Side-chain edits in a nanobody designed against a Muriicola DUF2147 protein

The starting design was a 125-residue nanobody (VHH) modelled against a DUF2147 domain-containing protein from Muriicola.

Target sequence: MLMDLSAQSVLGLWKTIDDVTEKPKSILEIYEKDGELFAKVVEILVDGREDALCVKCKGPKKDQPIEGMIVFSGLQKIGENEYGDGTILDPESGKEYRCKIFINPENPNQLKVRGYVAFFFRTQIWRRVSS

Starting nanobody: QVQLVESGGGLVQAGGSLRLSCAASGSISRLLGMSWYRQAPGKQRELVAAIISGGDTFYADSVKGRFTISRGNAKNTVYLQMNSLSVEDTAVYYCAAYVSRRGDSVPDIDIEQYWGQGTQVTVSS

The predicted pose of the binder on its target:
């Protein structure tokens, strides 16, 4: 009856997947604090990148470890299991993109993470880390 | 890296037509789409038209019905057909391309934007 409430939420642990190798690249944790969503890079799974720094970041994040870094900013709830009107940081480029995130209604173990430049967008699918 | 080469600009009488071309080359396997911008003297650069990889197109209100963006067949080339030109269309026209980057970092969200050098369009009365 209540077994999958966490499976329909954006909160929790998520794997990012390389769309070329199909291997996991990282684990992120999405959590809420005072009504704001945060996503933290919990673990980098790419061999040789475990100690990667955000060399292109600006401000306090410049040259800081990517592991442990918060990448969401300003996301607002805009529907059930959908957040938008905020940004996501790409730690490789140091750039922030306007973004929307939402649970795939056909598969609640998939989070769609969409970044934008003007009319153009890129969607990644993050896969829920099962309990 | 992505290179963009515009061509087709020039001088044309009001009421006339021009077709601009932009060819993209280099690391374009992840091309999301291409667009045309323009910048008239003393004005900010503005979007004119865009085409995404799936074929959908978008136009500024000022050019709807007069300009058509299209994509070449086997080429990574876009065209801007400009009809019923007026003096207000005088500007440098810039091609832009949008490429998703695959990187080693996580999350991998990056979208790179590349610009051409521009081609002058001058409409005389």

All structures and effects on binding were computed, and none was measured. Residues are numbered sequentially along each chain, not by an antibody scheme.

Most of the interface came from the long CDR3, which ran along the target's strands and loops, making backbone hydrogen bonds. Its Arg102 formed a salt bridge with target Asp18, its Asp108 paired with target Lys25 and Arg122, and its Pro107, Ile109 and Ile111 lay on a largely nonpolar surface that included target Ile88, Tyr97 and Trp126. At a second patch, binder Leu32, Leu47, Ile52, Phe58 and Tyr98 gathered around target Val117, Phe119 and Phe120. Each trial was built on, and compared with, the best design so far, called the reference.

1. Ser105→Tyr in CDR3 was disfavored by the calculation. The serine had hydrogen-bonded to target Asp90 and the backbone of Glu92, while its own backbone bonded to target Lys25. The variant could not be placed reliably on the target, so there were no new contacts to interpret. Disruption of that small polar network was only a possible cause, and the starting design remained the reference.

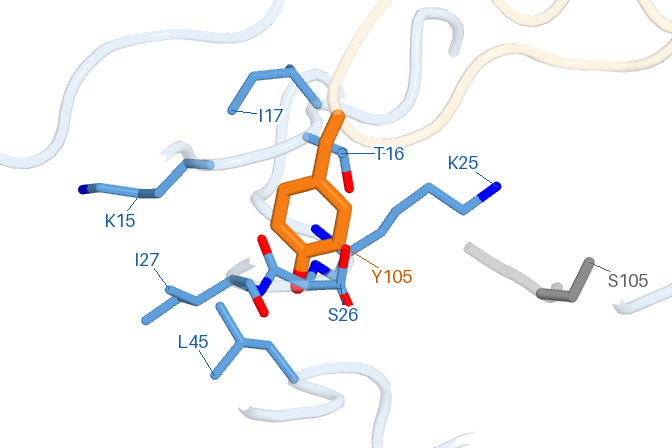
Ser105→Tyr laid onto the starting pose, with the old side chain gray, the new one orange and target residues, including Thr16, Lys25 and Ser26, blue. Each close-up shows one of several predicted models, with close polar atoms joined by dashes; the description keeps to bonds found in a majority of the models.

2. Ile52→Arg in CDR2 was predicted to be strongly beneficial. Isoleucine had touched only target Phe120, whereas arginine lay along Phe119, Phe120 and Phe121 and hydrogen-bonded to the Phe119 backbone. Binder Ala50 also replaced Leu47 against target Phe119. Arginine probably suited this aromatic patch because its long chain and flat guanidinium group can rest on rings while donating a hydrogen bond. The edit was carried forward.

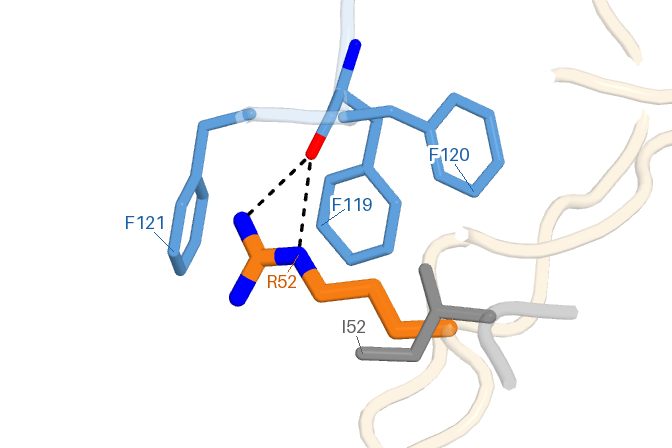
Ile52→Arg beside target Phe119, Phe120 and Phe121.

3. The calculation favored Asp110→Gly in CDR3. The aspartate had contacted and hydrogen-bonded to target Tyr97, but it also sat close to the negative charge of target Asp90. Glycine gave up the Tyr97 interaction and kept the backbone hydrogen bonds to target Asp90 and Arg122. Relief of repulsion plausibly outweighed the loss, even though binder Asp108 now lay near target Glu92. This variant became the reference.

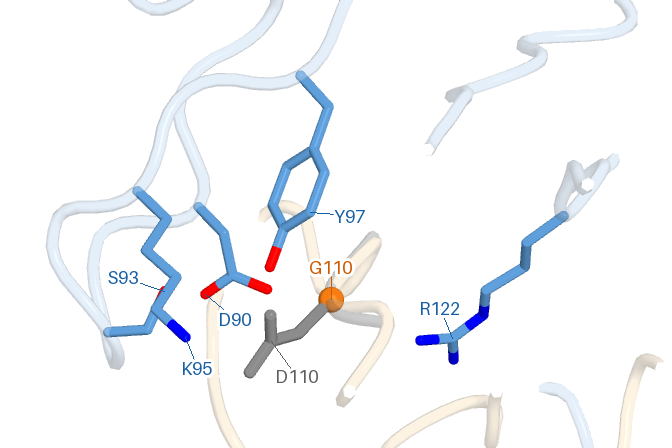
Asp110→Gly with target Asp90, Tyr97 and Arg122.

4. Ser105→Ile was predicted to be neutral. Isoleucine rested against target Ile44, Arg49 and Glu92 and kept a backbone bond to Glu92, but the hydroxyl's hydrogen bonds and the backbone bond to target Lys25 disappeared. Binder Val106 and Pro107 also lost some packing. New nonpolar contact seemed roughly to offset those losses, and serine stayed.

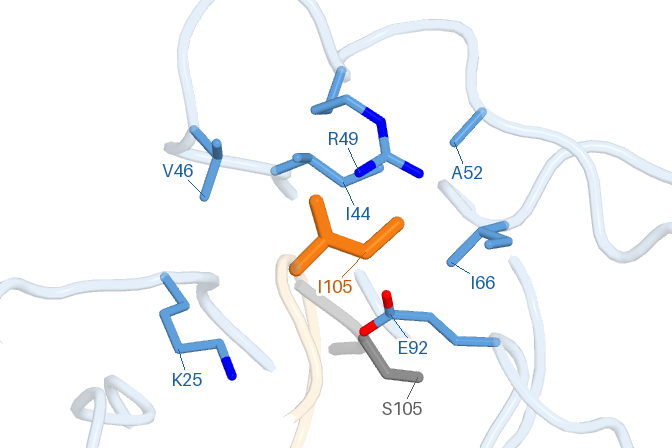
Ser105→Ile among target Lys25, Ile44, Arg49 and Glu92.

5. Leu32→Trp in CDR1 was predicted to be strongly deleterious. In the reference, leucine only grazed target Phe120, Phe121 and Arg122. Tryptophan pressed against Arg122, and the backbone hydrogen bonds from binder Arg101 to target Arg122 and from binder Asp104 to target Glu92 were lost. The bulky ring may have displaced CDR3, at a cost that new contacts elsewhere on the loop did not repay. Leucine was retained.

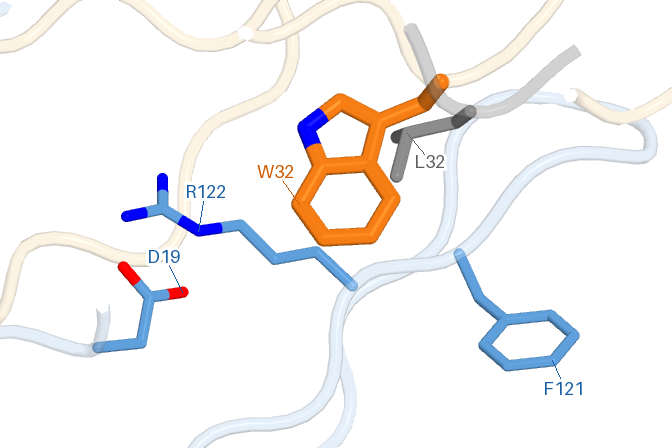
Leu32→Trp near target Asp19, Phe121 and Arg122.

6. The CDR3 edit Ile109→Tyr was disfavored by the calculation. Isoleucine had sat against target Ile88, Asp90 and Tyr97. Tyrosine reached further, to target Val113, Gly115 and Gln124, and hydrogen-bonded to the Val113 backbone. However, binder Pro107 lost contact with target Trp126, and binder Asp108 lost its backbone bond to target Arg122. Fitting the ring apparently disturbed its neighbours, and the edit was dropped.

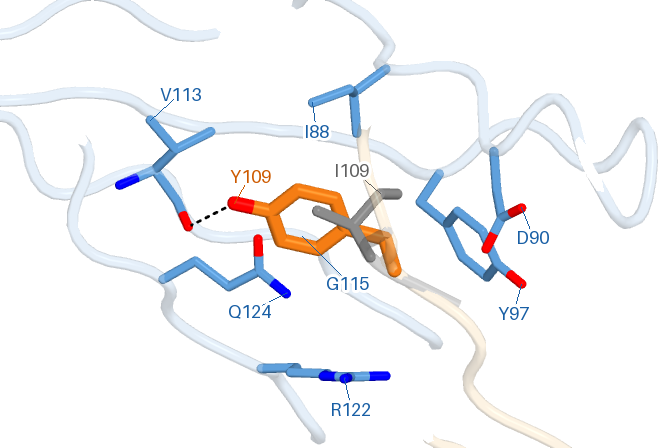
Ile109→Tyr with target Ile88, Tyr97, Val113 and Gln124.

7. Tyr98→Leu, near the start of CDR3, was predicted to be deleterious and was not kept. Both side chains contacted target Val117 and Phe120, and binder Arg101 even gained a salt bridge with target Glu92, so the contacts did not explain the result. An aromatic ring may simply cover that surface better than a branched chain.

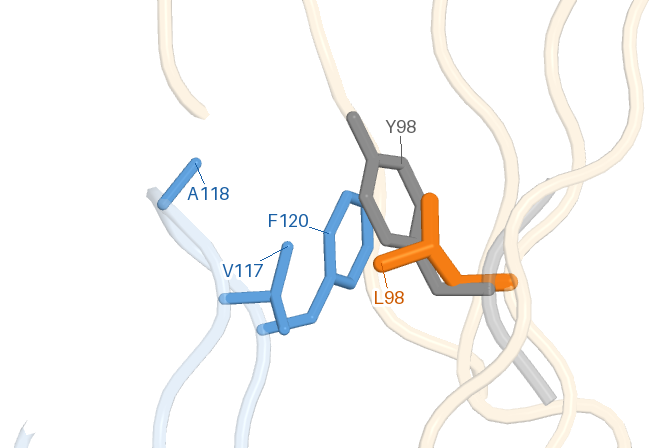
Tyr98→Leu beside target Val117, Ala118 and Phe120.

8. The calculation disfavored Ile109→Glu. Glutamate still touched target Ile88 and Tyr97 and found a hydrogen bond to the Gly115 backbone, but it lost isoleucine's backbone bond to target Asp90. Binder Ser105 also lost its bonds to target Lys25 and Asp90. A carboxylate was probably costly in a mostly nonpolar site near an acidic residue. The reference kept isoleucine.

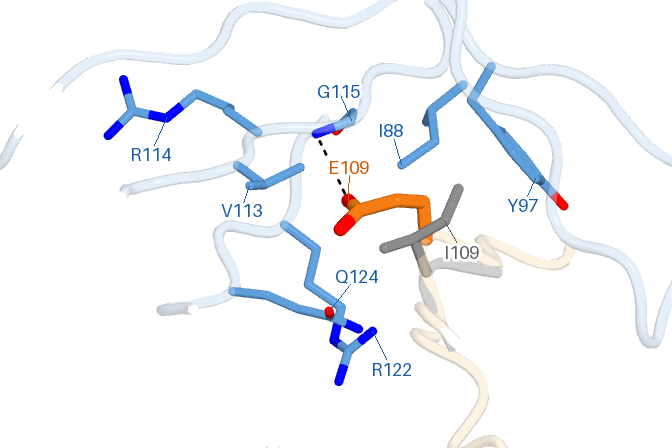
Ile109→Glu with target Ile88, Tyr97 and Gly115.

9. Arg52→Leu was predicted to be deleterious. Leucine reached only target Phe120, giving up arginine's contacts with Phe119 and Phe121 and its hydrogen bond to the target backbone. Binder Leu47 returned to target Phe119 in place of Ala50. This closely resembled the arrangement with isoleucine, suggesting that the patch rewarded reach and a hydrogen-bond donor beyond hydrophobicity alone. Arginine stayed.

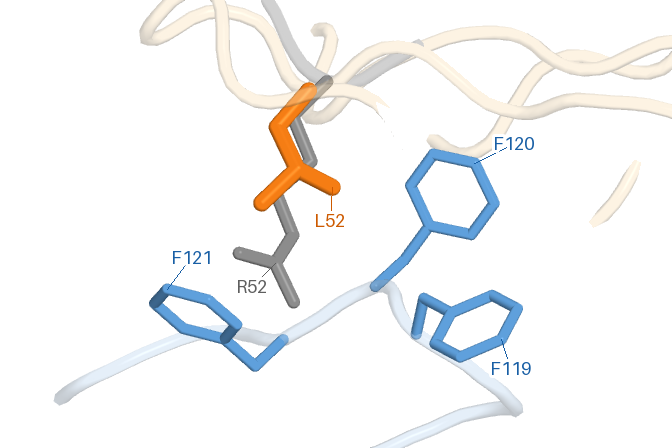
Arg52→Leu beside target Phe119, Phe120 and Phe121.

10. Pro107→Phe in CDR3 was favored by the calculation. Proline had occupied a hydrophobic pocket lined by target Val71, Ile88, Pro91 and Trp126. Phenylalanine kept those contacts and extended to target Thr16, Leu28 and Leu89. Fuller occupation of the pocket seemed to outweigh the hydrogen bonds that binder Ser105 lost to target Lys25, Asp90 and the Glu92 backbone. The edit joined the reference.

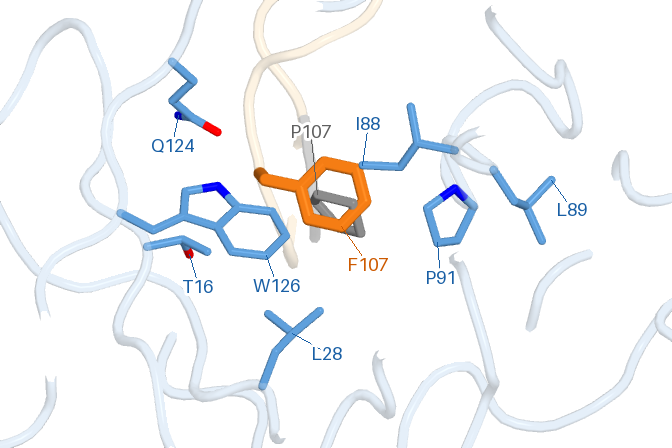
Pro107→Phe among target Thr16, Leu28, Ile88, Pro91 and Trp126.

11. Phe107→Trp was predicted to be deleterious. Tryptophan met nearly the same target residues, with Asp90 in place of Leu89, while binder Val106 lost contact with target Val41. Such small differences gave no clear explanation, although the larger indole may have fitted the pocket less comfortably. Phenylalanine was retained.

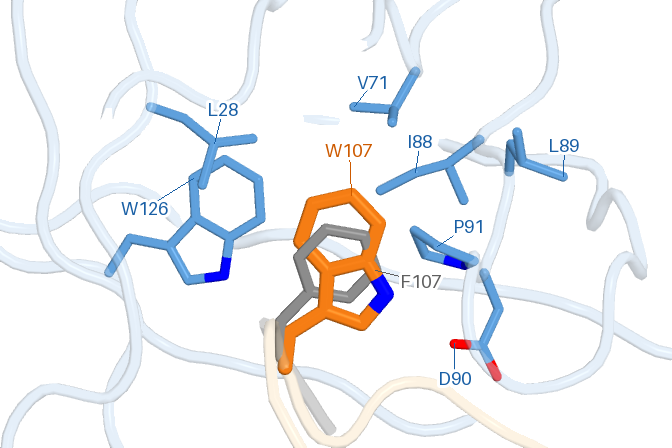
Phe107→Trp among target Leu28, Val71, Leu89, Asp90 and Trp126.

12. Tyr98→Leu, now made on the reference containing Phe107, was disfavored by the calculation. Leucine again preserved the contacts with target Val117 and Phe120, and this time binder Ile109 drew away from target Ile88 and Val113. The same outcome in two backgrounds strengthened the inference that leucine was a poor substitute for the ring, and tyrosine stayed.

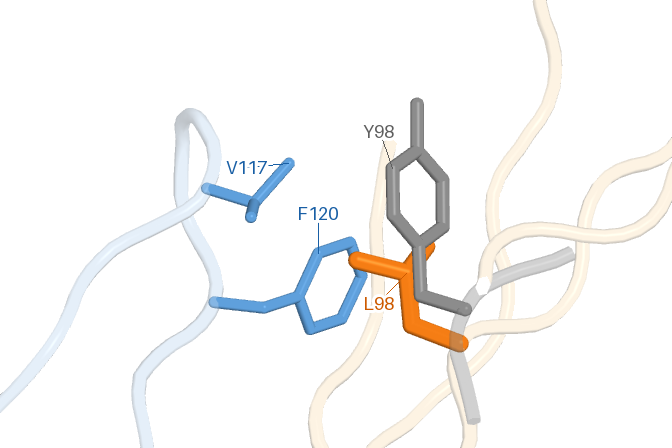
Tyr98→Leu with target Val117 and Phe120.

13. For Tyr98→Trp, the predicted effect was neutral, leaving the reference unchanged. Tryptophan lay on target Val117 and Phe120 as tyrosine had. Binder Ile109 lost the same contacts as in trial 12, so that loss alone was unlikely to explain leucine's result. Together, the variants at position 98 pointed to a preference for a broad aromatic face.

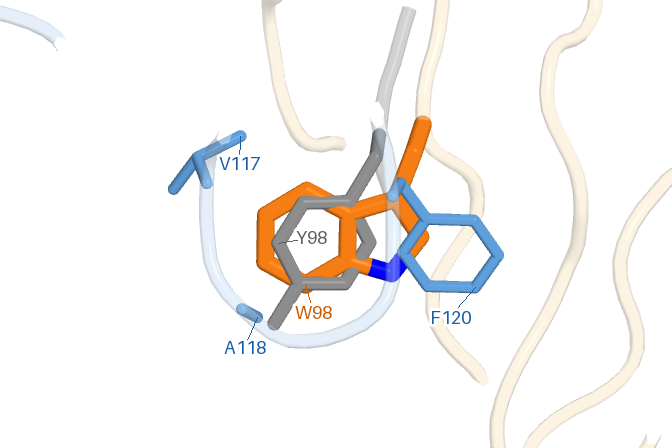
Tyr98→Trp beside target Val117, Ala118 and Phe120.

14. The calculation strongly disfavored Phe107→Arg. Arginine still touched target Thr16 and Ile88 and hydrogen-bonded to the Leu89 backbone, but it lost contact with Leu28, Val71, Pro91 and Trp126. It probably left the pocket underfilled while placing a charge there without a counter-charge. The edit was discarded.

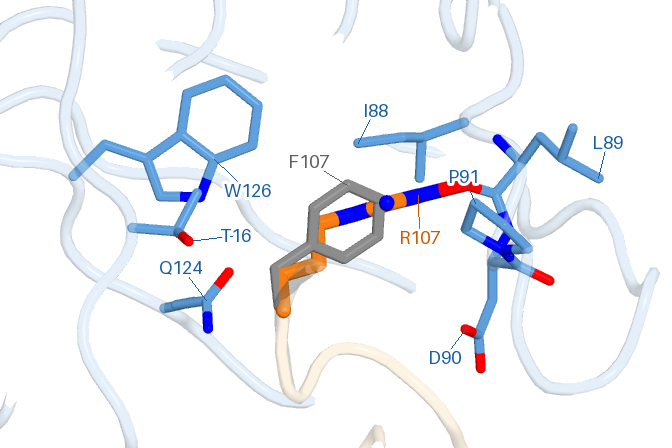
Phe107→Arg with target Thr16, Ile88, Leu89 and Trp126.

15. Ser105→Tyr/Gln113→Val, both in CDR3, was predicted to be beneficial. Serine by now contacted only target Arg49 and Glu92, whereas tyrosine also spread over Ile44, Val46, Ala52 and Ile66. Binder Val106 gained contact with target Pro91 and a backbone bond to Glu92. At binder position 113, glutamine had made no lasting contact, and valine just brushed target Val117. The larger structural change was at 105, but neither edit was tested alone in this background, so the credit belonged to the pair. The contrast with trial 1 may have reflected the second edit or the intervening changes, which had already cost serine much of its network. Both edits were carried forward.

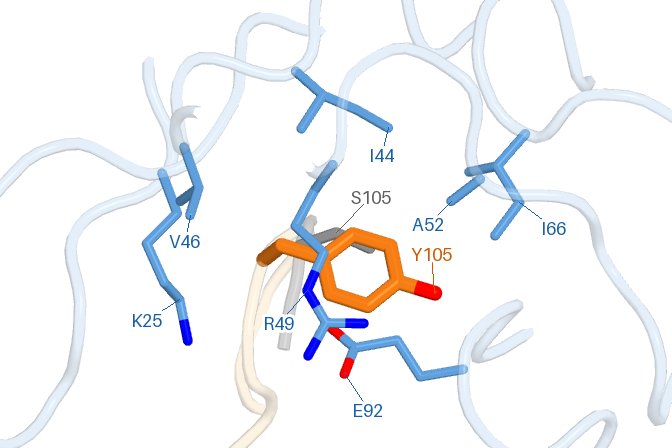
Ser105→Tyr among target Ile44, Val46, Arg49, Ala52, Ile66 and Glu92.

16. Arg30→Tyr/Ser100→Asp, in CDR1 and CDR3 respectively, came out neutral in the calculation. Tyr30 removed a positive charge near target Arg122 but found no stable partner, while Asp100 formed a salt bridge with that arginine, which serine had hardly reached. Meanwhile, binder Arg102 lost its salt bridge with target Asp18 and came close to Arg122. The electrostatic gains and losses appeared to cancel, and neither edit was kept.

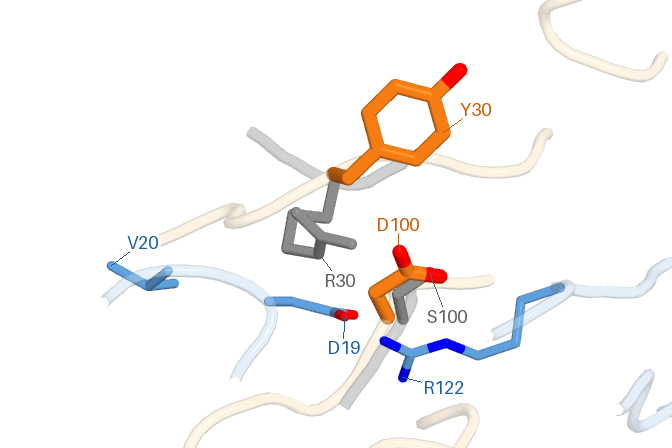
Arg30→Tyr/Ser100→Asp near target Asp19, Val20 and Arg122.

17. Gly33→Glu/Asp104→Ser, also in CDR1 and CDR3, was predicted to be strongly deleterious. Glutamate put a charged side chain against target Phe120, which glycine had only skimmed. Serine hydrogen-bonded to target Glu92 and removed a like charge beside it, but gave up aspartate's salt bridge with target Arg49. Binder Tyr105 and Val106 also lost their backbone bonds to target Glu92. Either edit, or both, could have been responsible, and the pair was dropped.

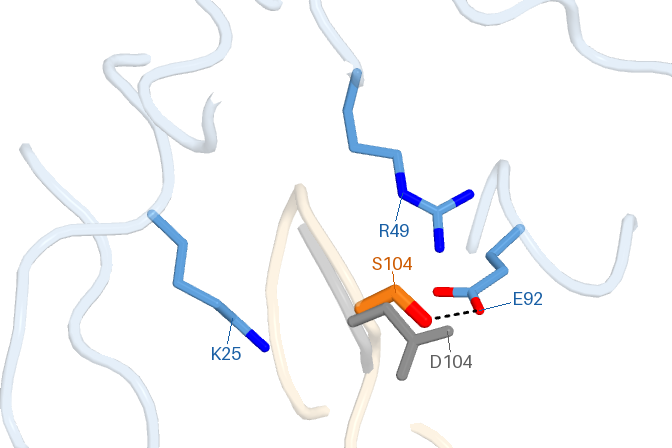
Asp104→Ser with target Lys25, Arg49 and Glu92.

The best design overall was the variant from trial 15, carrying Ile52→Arg/Ser105→Tyr/Pro107→Phe/Asp110→Gly/Gln113→Val. The calculation strongly favored it over the start, and its interface was predicted with confidence.

Final nanobody: QVQLVESGGGLVQAGGSLRLSCAASGSISRLLGMSWYRQAPGKQRELVAAIRSGGDTFYADSVKGRFTISRGNAKNTVYLQMNSLSVEDTAVYYCAAYVSRRGDYVFDIGIEVYWGQGTQVTVSS

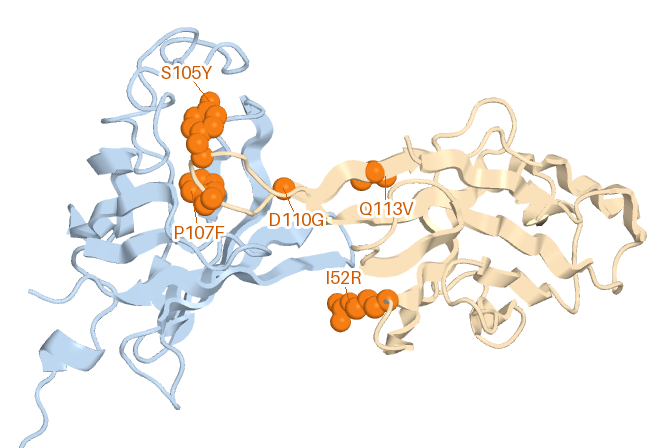
The whole final complex, with the target pale blue, the binder pale orange and the side chains that differ from the start as orange spheres.

For this target, the predictions favored a CDR3 held by backbone hydrogen bonds and anchored by nonpolar side chains of suitable size. At binder position 107, that meant phenylalanine over proline, tryptophan and especially arginine. At 109 it meant isoleucine over tyrosine or glutamate, and at 110 glycine over an aspartate beside target Asp90. Tyrosine at 105 was favored only in the later background, together with valine at 113. Binder Arg102, Asp104 and Asp108 supplied salt bridges to target Asp18, Arg49 and Lys25, although their individual value was not isolated.

Around target Phe119, Phe120 and Phe121, the predictions favored arginine at binder position 52 and an aromatic ring at 98. They argued against shorter aliphatic side chains at either position, against tryptophan at 32, and against combining glutamate at 33 with serine at 104. Extra contacts at an edited residue were not enough to improve predicted binding, so each edit was best judged together with what its neighbours gained or lost.